Editing a minibinder against RsfS

The starting design is a 94-residue minibinder that rests its second and third helices on the target, ribosomal silencing factor RsfS from Chloroflexota (possibly a single domain of it). All structures and binding outcomes here are predictions, with no experimental measurements behind them.

Target: MLTGIEISRYIANLALLKDADDIVVFDMRPVVSFTDYFVIMTAETTRQANAIADDIKSKLKQKDVKLYSKQGNFNGGWVVLDYSFIMIHIFGESQRKYYNLEGFWKESIEVLRIQ

Starting design: MREKLFKETKEFIEESKKVLEERLKEAEEKGDEKNVQKTKVLLMELEVYEGAHYDKVDEIEKSDDEKKNEKIAEEMKKRFEKVKEKLKEALAQN

The two are predicted to dock like this:
């Protein structure tokens, strides 16, 4: 019953409670993308990144939102939680700057930003 | 049944990488920064999709639960059709 935007906002708030930095939600539907929403954030340590990912997965499962796949690992500075209609990107600081995903999607709609 | 889906998806991913890489090269030669950025993100999304696909293949191959495996395969097929449609749209816009 929750919409993609409602779930994306919920994810952002979960990340905030786990002290993720620079949390941004993009609505990708105005551009052509394999997904409807990006949720992008920065974590400082592997322990923090894993805690964020585990909490998101657990809380979304309680709402009947099932993880499709997890790609990458935080040792490489980048983890993707693939929910099909939402892609959650958890970056280390260096990888966040290197990939600069928000710079790539100037035509998308920034729905939410939490510093 | 599932073997056909797996083969078609693999072929689609491989062909799509070639098409997007050619499009990226063309955009770079033209100095078309917008399409360079757009194509790079699509390549990244395709790589994420590829990883997800093979995770699901591995999950099915390690499981004896045929009912669960059928459900996974149905989800994979739905995802494949959506990704095919999105890529077709991306290529048609440029």
């Amino acid at each position: 019953m929750l919409t993609g935007i409602e779930i994306s906002r919920y994810i952002a708030n979960l990340a905030l409670l786990k002290d993720a930095d620079d949390i941004v939600v993009f609505d990708m539907r105005p551009v052509v993308s394999f997904t409807d929403y990006f949720v992008i954030m920065t974590a400082e340590t592997t322990r923090q990144a894993n805690a964020i990912a585990d909490d998101i997965k657990s809380k979304l499962k309680q709402k009947d939102v099932k993880l499709y796949s997890k790609q990458g690992n935080f040792n490489g500075g980048w983890v993707v939680l693939d929910y099909s209609f939402i892609m959650i990107h958890i970056f280390g600081e260096s990888q966040r700057k290197y990939y600069n995903l928000e710079g790539f999607w100037k035509e998308s709609i920034e729905v939410l930003r939490i510093q | 049944m599932r073997e056909k889906l797996f083969k078609e998806t693999k072929e689609f991913i491989e062909e799509s990488k070639k098409v997007l890489e050619e499009r990226l090269k063309e955009a770079e030669e033209k100095g078309d920064e917008k399409n360079v950025q757009k194509t790079k993100v699509l390549l990244m999304e395709l790589e994420v999709y590829e990883g997800a696909h093979y995770d699901k293949v591995d999950e099915i191959e390690k499981s004896d639960d045929e009912k669960k495996n059928e459900k996974i395969a149905e989800e994979m097929k739905k995802r494949f059709e959506k990704v095919k449609e999105k890529l077709k749209e991306a290529l048609a816009q440029n």

Binder helix 2 runs from the target's F104 and W105, past the loop at S33 and F34, to the strand bearing Y68, S69 and Q71. Helix 3 meets the same loop and forms a salt bridge from its R79 to target D82. This design is the current lead until an edited one improves on it.

Q37->H with A52->N is expected to reduce affinity. H37 only grazes target F104, where glutamine packed. N52 trades packing on target Y68 for hydrogen bonds to S69, Q71 and D82, while binder D55 loses its bond to S69. Either edit could be responsible.

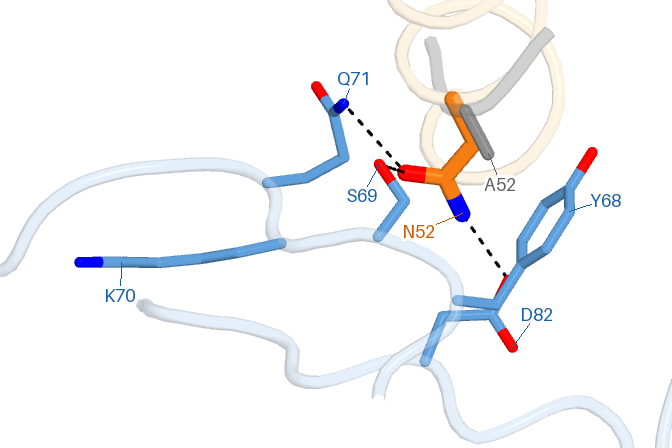
A52->N near target Y68, S69, Q71 and D82, with the old side chain gray, the new one orange and target residues blue. The close-ups each come from a single predicted structure, whose polar contacts are dashed; the text counts only contacts that most of the models share.

L42->F with A52->S is expected to enhance affinity. Leucine hardly reached the target loop, whereas the larger F42 packs on V32, S33 and F34. S52 stays against target Y68 and adds a hydrogen bond to D82. Both edits enter the current lead, though their separate contributions are unresolved here.

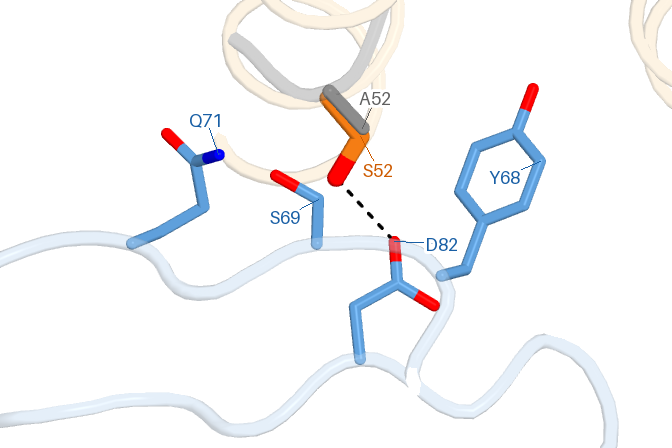
A52->S beside target Y68, S69, Q71 and D82.

With R79->A, predicted affinity falls sharply. Arginine paired with target D82 and packed on Y68 and S84; alanine retains only Y68. The pose shifts, and binder E45 loses its hydrogen bonds to the target loop, suggesting that R79 helps position the whole binder.

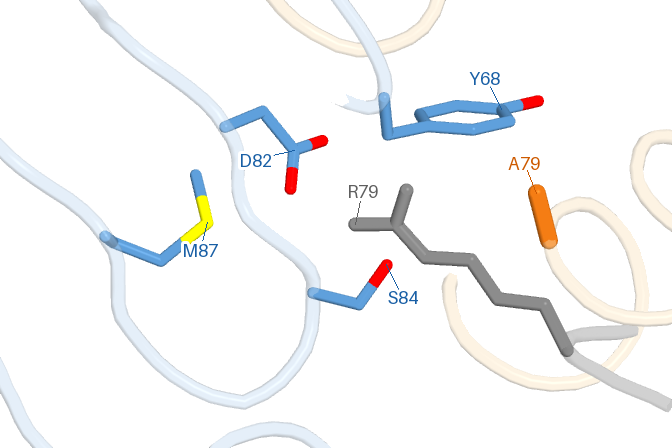
R79->A with target Y68, D82 and S84.

R79->V is also expected to reduce affinity greatly. Valine makes no lasting target contact, and binder K82 loses its salt bridge to target D36. A short hydrophobic group apparently cannot replace arginine's reach and charge.

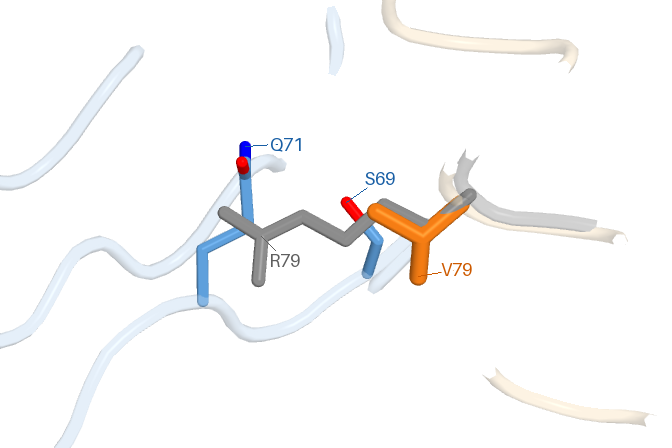
R79->V near target S69 and Q71, with the old binder overlaid on the new pose.

The reversion S52->A lowers expected affinity. Alanine still packs on target Y68 but cannot hydrogen-bond to D82, and binder D55 loses its bond to S69. This isolates a benefit of serine, probably from its hydroxyl.

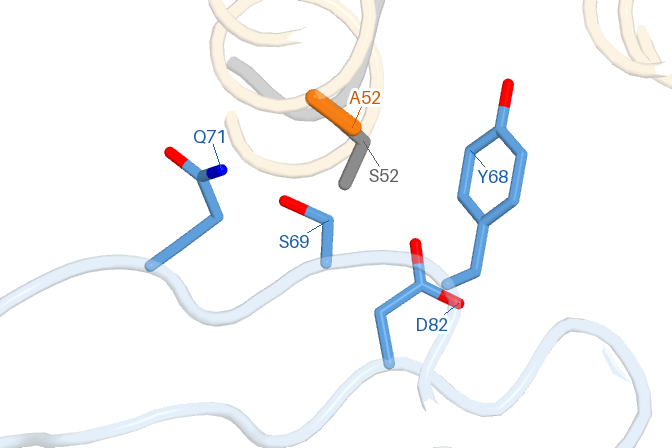
S52->A beside target Y68 and D82.

For S52->P with E89->P, the prediction is a large loss of affinity. Binder S52 contacted target Y68 and D82, and binder E89 packed on V32, but now no reliable pose emerges. Proline lacks a backbone amide hydrogen, so either edit may disrupt its helix.

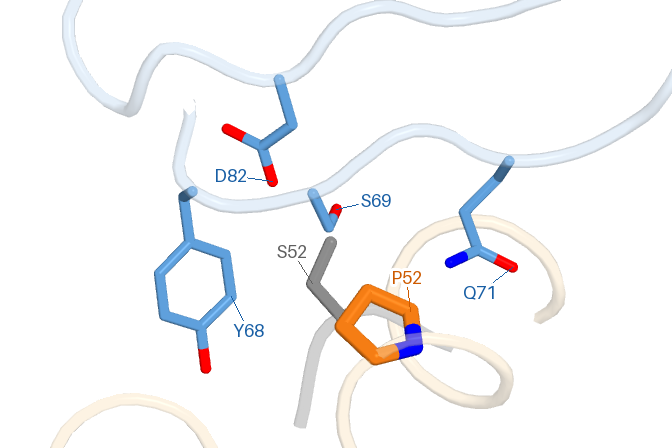
S52->P with target Y68, S69, Q71 and D82.

K56->T with K82->M is expected to reduce affinity. T56 gives up lysine's packing and backbone hydrogen bond at target Y68. M82 exchanges a salt bridge to target D36 for packing on F34. The new contacts seem not to repay the losses, but the cost cannot be assigned to one edit.

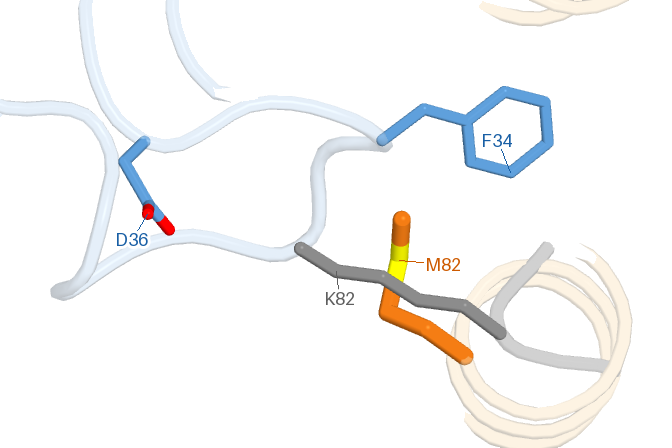
K82->M near target F34 and D36.

D55->E weakens predicted binding. Glutamate keeps the hydrogen bonds to target S69 and Q71 and adds packing on S69, so the contacts do not explain the decline.

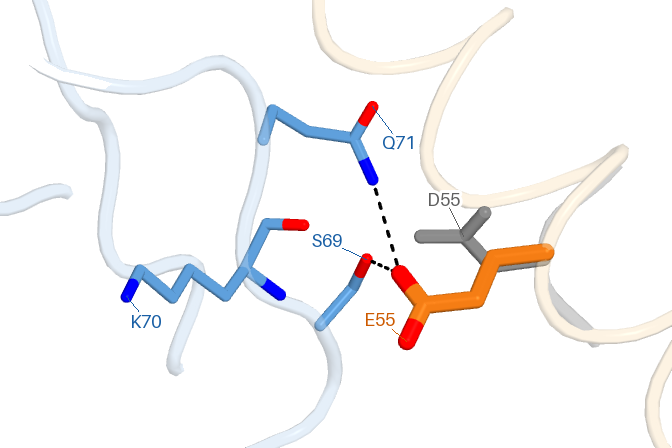
D55->E alongside target S69, K70 and Q71.

Affinity is expected to drop with F42->A. Alanine leaves target V32, S33 and F34 uncovered, and binder E45 loses its hydrogen bonds to that loop. The ring may both bury surface and steady its neighbor.

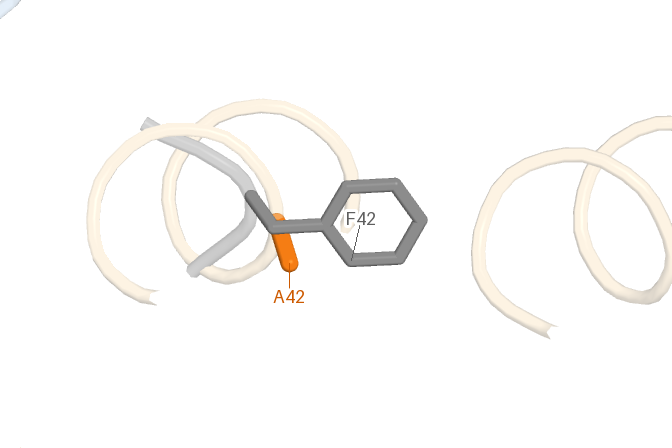
F42->A, with the old binder overlaid on the new pose and no target residue close enough to draw.

V41->P with K56->A is expected to reduce affinity. Position 41 moves from target F38 and W105 to F104, and A56 loses lysine's hold on target Y68. Proline may also strain helix 2, though the effects cannot be separated.

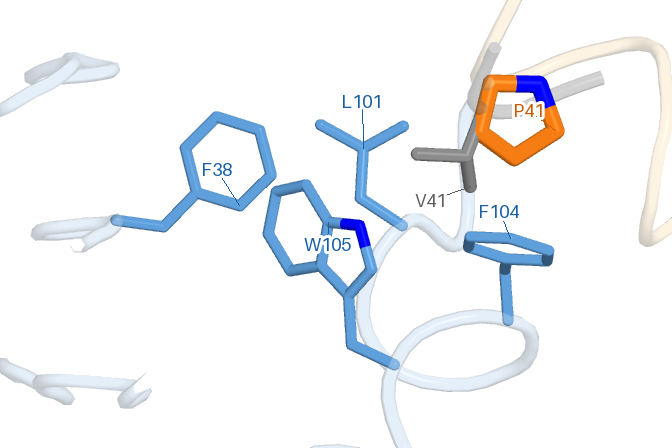
V41->P among target F38, F104 and W105.

E45->K brings a steep fall in predicted affinity. Lysine still hydrogen-bonds to target S33 and packs on F34 and F38, even adding W105, but the bond to the F34 backbone disappears. A likely reason is that glutamate can accept a hydrogen bond from a backbone amide, which lysine's side chain cannot.

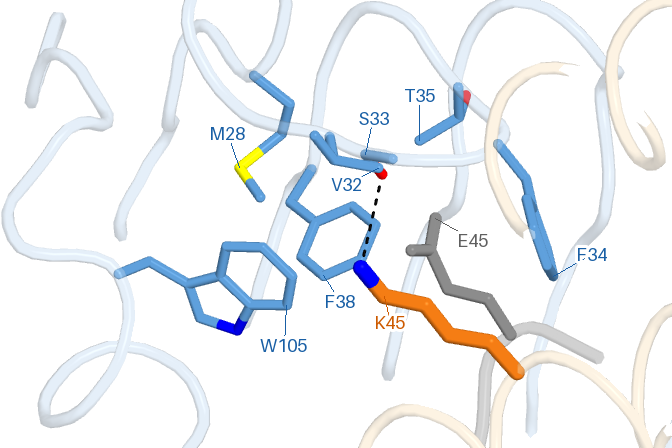
E45->K against target S33, F34, F38 and W105.

K34->Q leaves expected affinity essentially unchanged. In the current lead, the lysine merely brushes target F104, and glutamine likewise skims E107. This edge position seems to contribute little, and the edit is not kept.

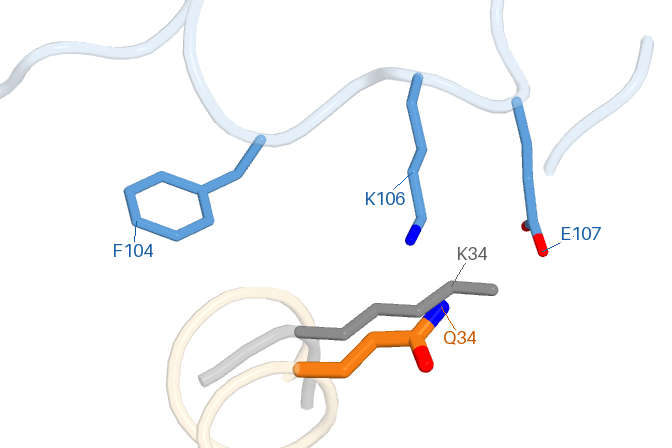
K34->Q near target F104 and E107.

D55->N is expected to enhance affinity. Asparagine keeps the hydrogen bond to target S69 and swaps Q71 for the backbone of K70, while binder S52 gains a bond to Q71. The neutral amide can donate as well as accept hydrogen bonds, which may suit this strand better than a carboxylate. N55 joins the current lead.

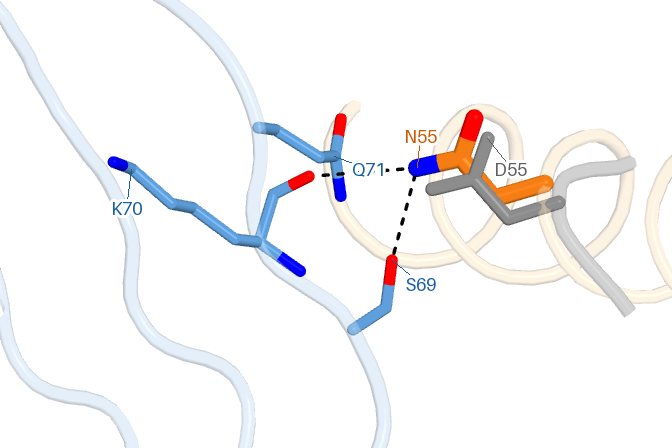
D55->N alongside target S69, K70 and Q71.

S52->W is predicted to weaken binding substantially. Tryptophan packs on target Y68 and S69 but forfeits serine's hydrogen bonds to Q71 and D82. Binder Q37, V41 and F42 also lose contacts, as though the bulky ring unsettles helix 2.

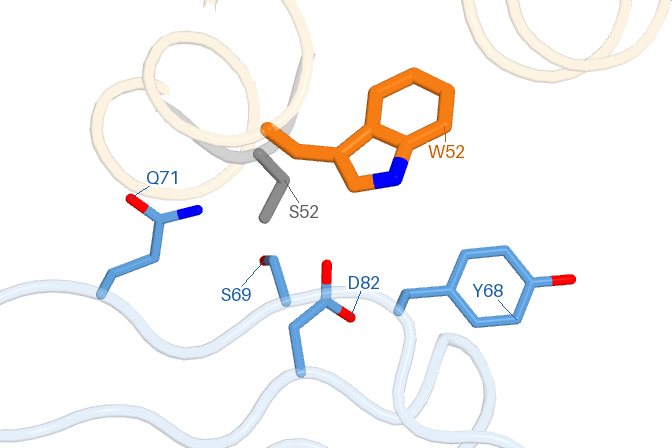
S52->W with target Y68, S69, Q71 and D82.

E47->Q with N55->Y makes little difference to predicted affinity. Position 47 remains at the fringe of target Q71. Y55 replaces asparagine's hydrogen bonds with packing on target S69, to which binder S52 now bonds. These changes may offset each other, and neither edit is kept.

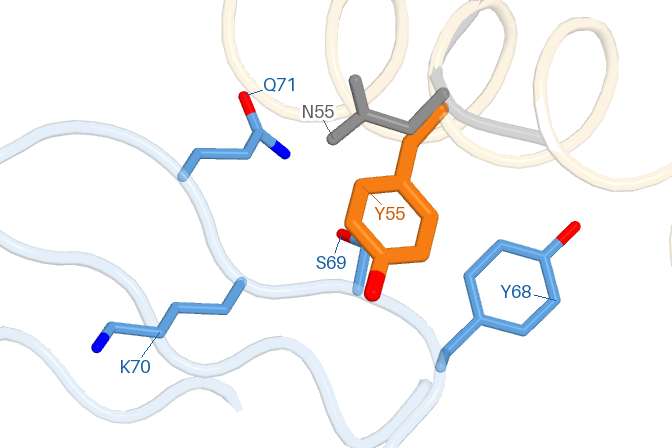
N55->Y beside target Y68, S69, K70 and Q71.

S52->D is expected to reduce affinity markedly. Serine's hydrogen bonds and its packing on target Y68 give way to packing on Q71 alone. The pose shifts, and binder V41 leaves target L101 and W105. Repulsion from the target's acidic D82 is a plausible cause.

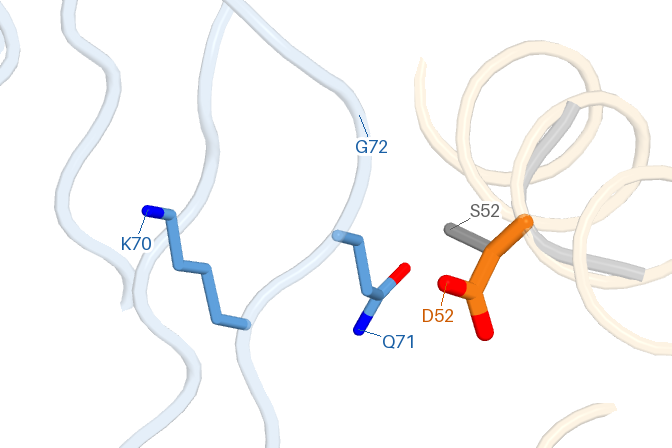
S52->D near target K70, Q71 and G72, with the old binder overlaid on the new pose.

With V41->F, expected affinity rises. Valine packed on target F38, L101 and W105; phenylalanine gives up L101 but reaches M28 and S33. The ring appears to fill this largely hydrophobic patch better, even though binder F42 now packs only on target V32. F41 is carried into the current lead.

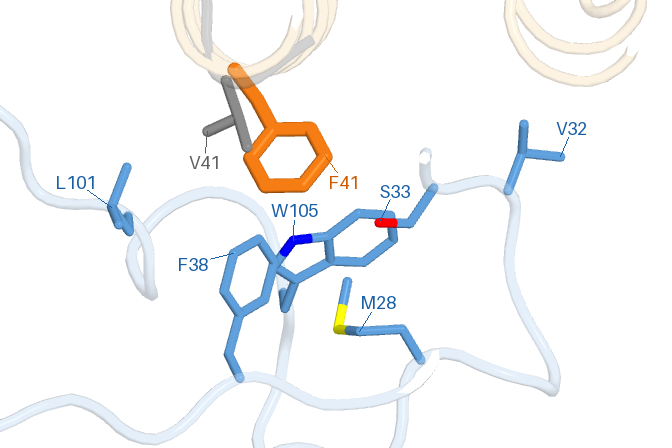
V41->F among target M28, S33, F38 and W105.

S52->N is expected to reduce affinity. Asparagine hydrogen-bonds to target S69 as well as Q71 and D82, but leaves Y68, and binder K82 loses its salt bridge to target D36. Extra hydrogen bonds apparently do not compensate for a poorer fit.

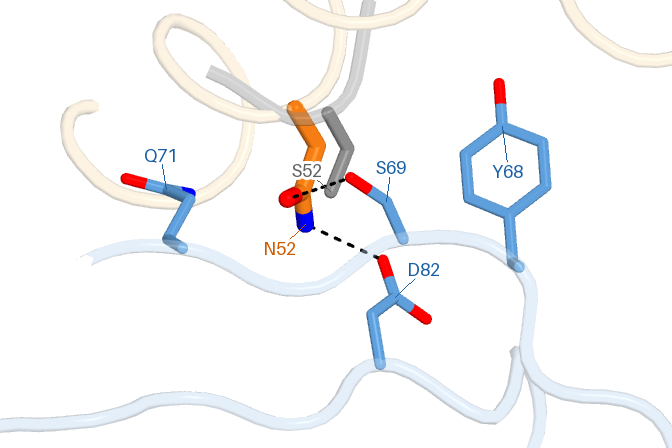
S52->N with target Y68, S69, Q71 and D82.

The best design combines V41->F, L42->F, A52->S and D55->N. Its interface is modelled with confidence, and it is expected to bind far more strongly than the starting design.

Final design: MREKLFKETKEFIEESKKVLEERLKEAEEKGDEKNVQKTKFFLMELEVYEGSHYNKVDEIEKSDDEKKNEKIAEEMKKRFEKVKEKLKEALAQN

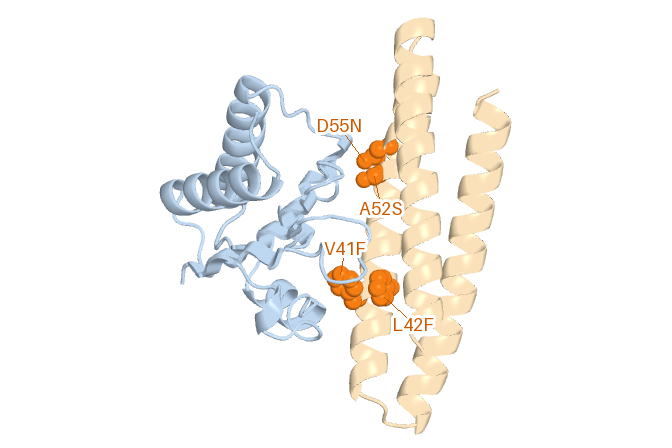
The final complex, with the target pale blue, the binder pale orange and side chains that differ from the start as orange spheres.

The predictions favor large hydrophobic side chains at binder positions 41 and 42, with phenylalanines covering target M28, V32, F38 and W105. They favor glutamate at 45 to hydrogen-bond with the target's S33 and F34 loop, and arginine at 79 to pair with target D82. Position 52 does best with a small polar serine among target Y68, Q71 and D82. At 55, a neutral residue, notably asparagine, is preferred to an acid. Lysines at 56 and 82 seem worth keeping for target Y68 and D36, although they were changed only in paired edits.

The predictions argue against bulk or negative charge at 52, charge reversal at 45, and short side chains at 42 or 79. Every design that introduced a helix proline also lost predicted affinity, though always alongside a second edit.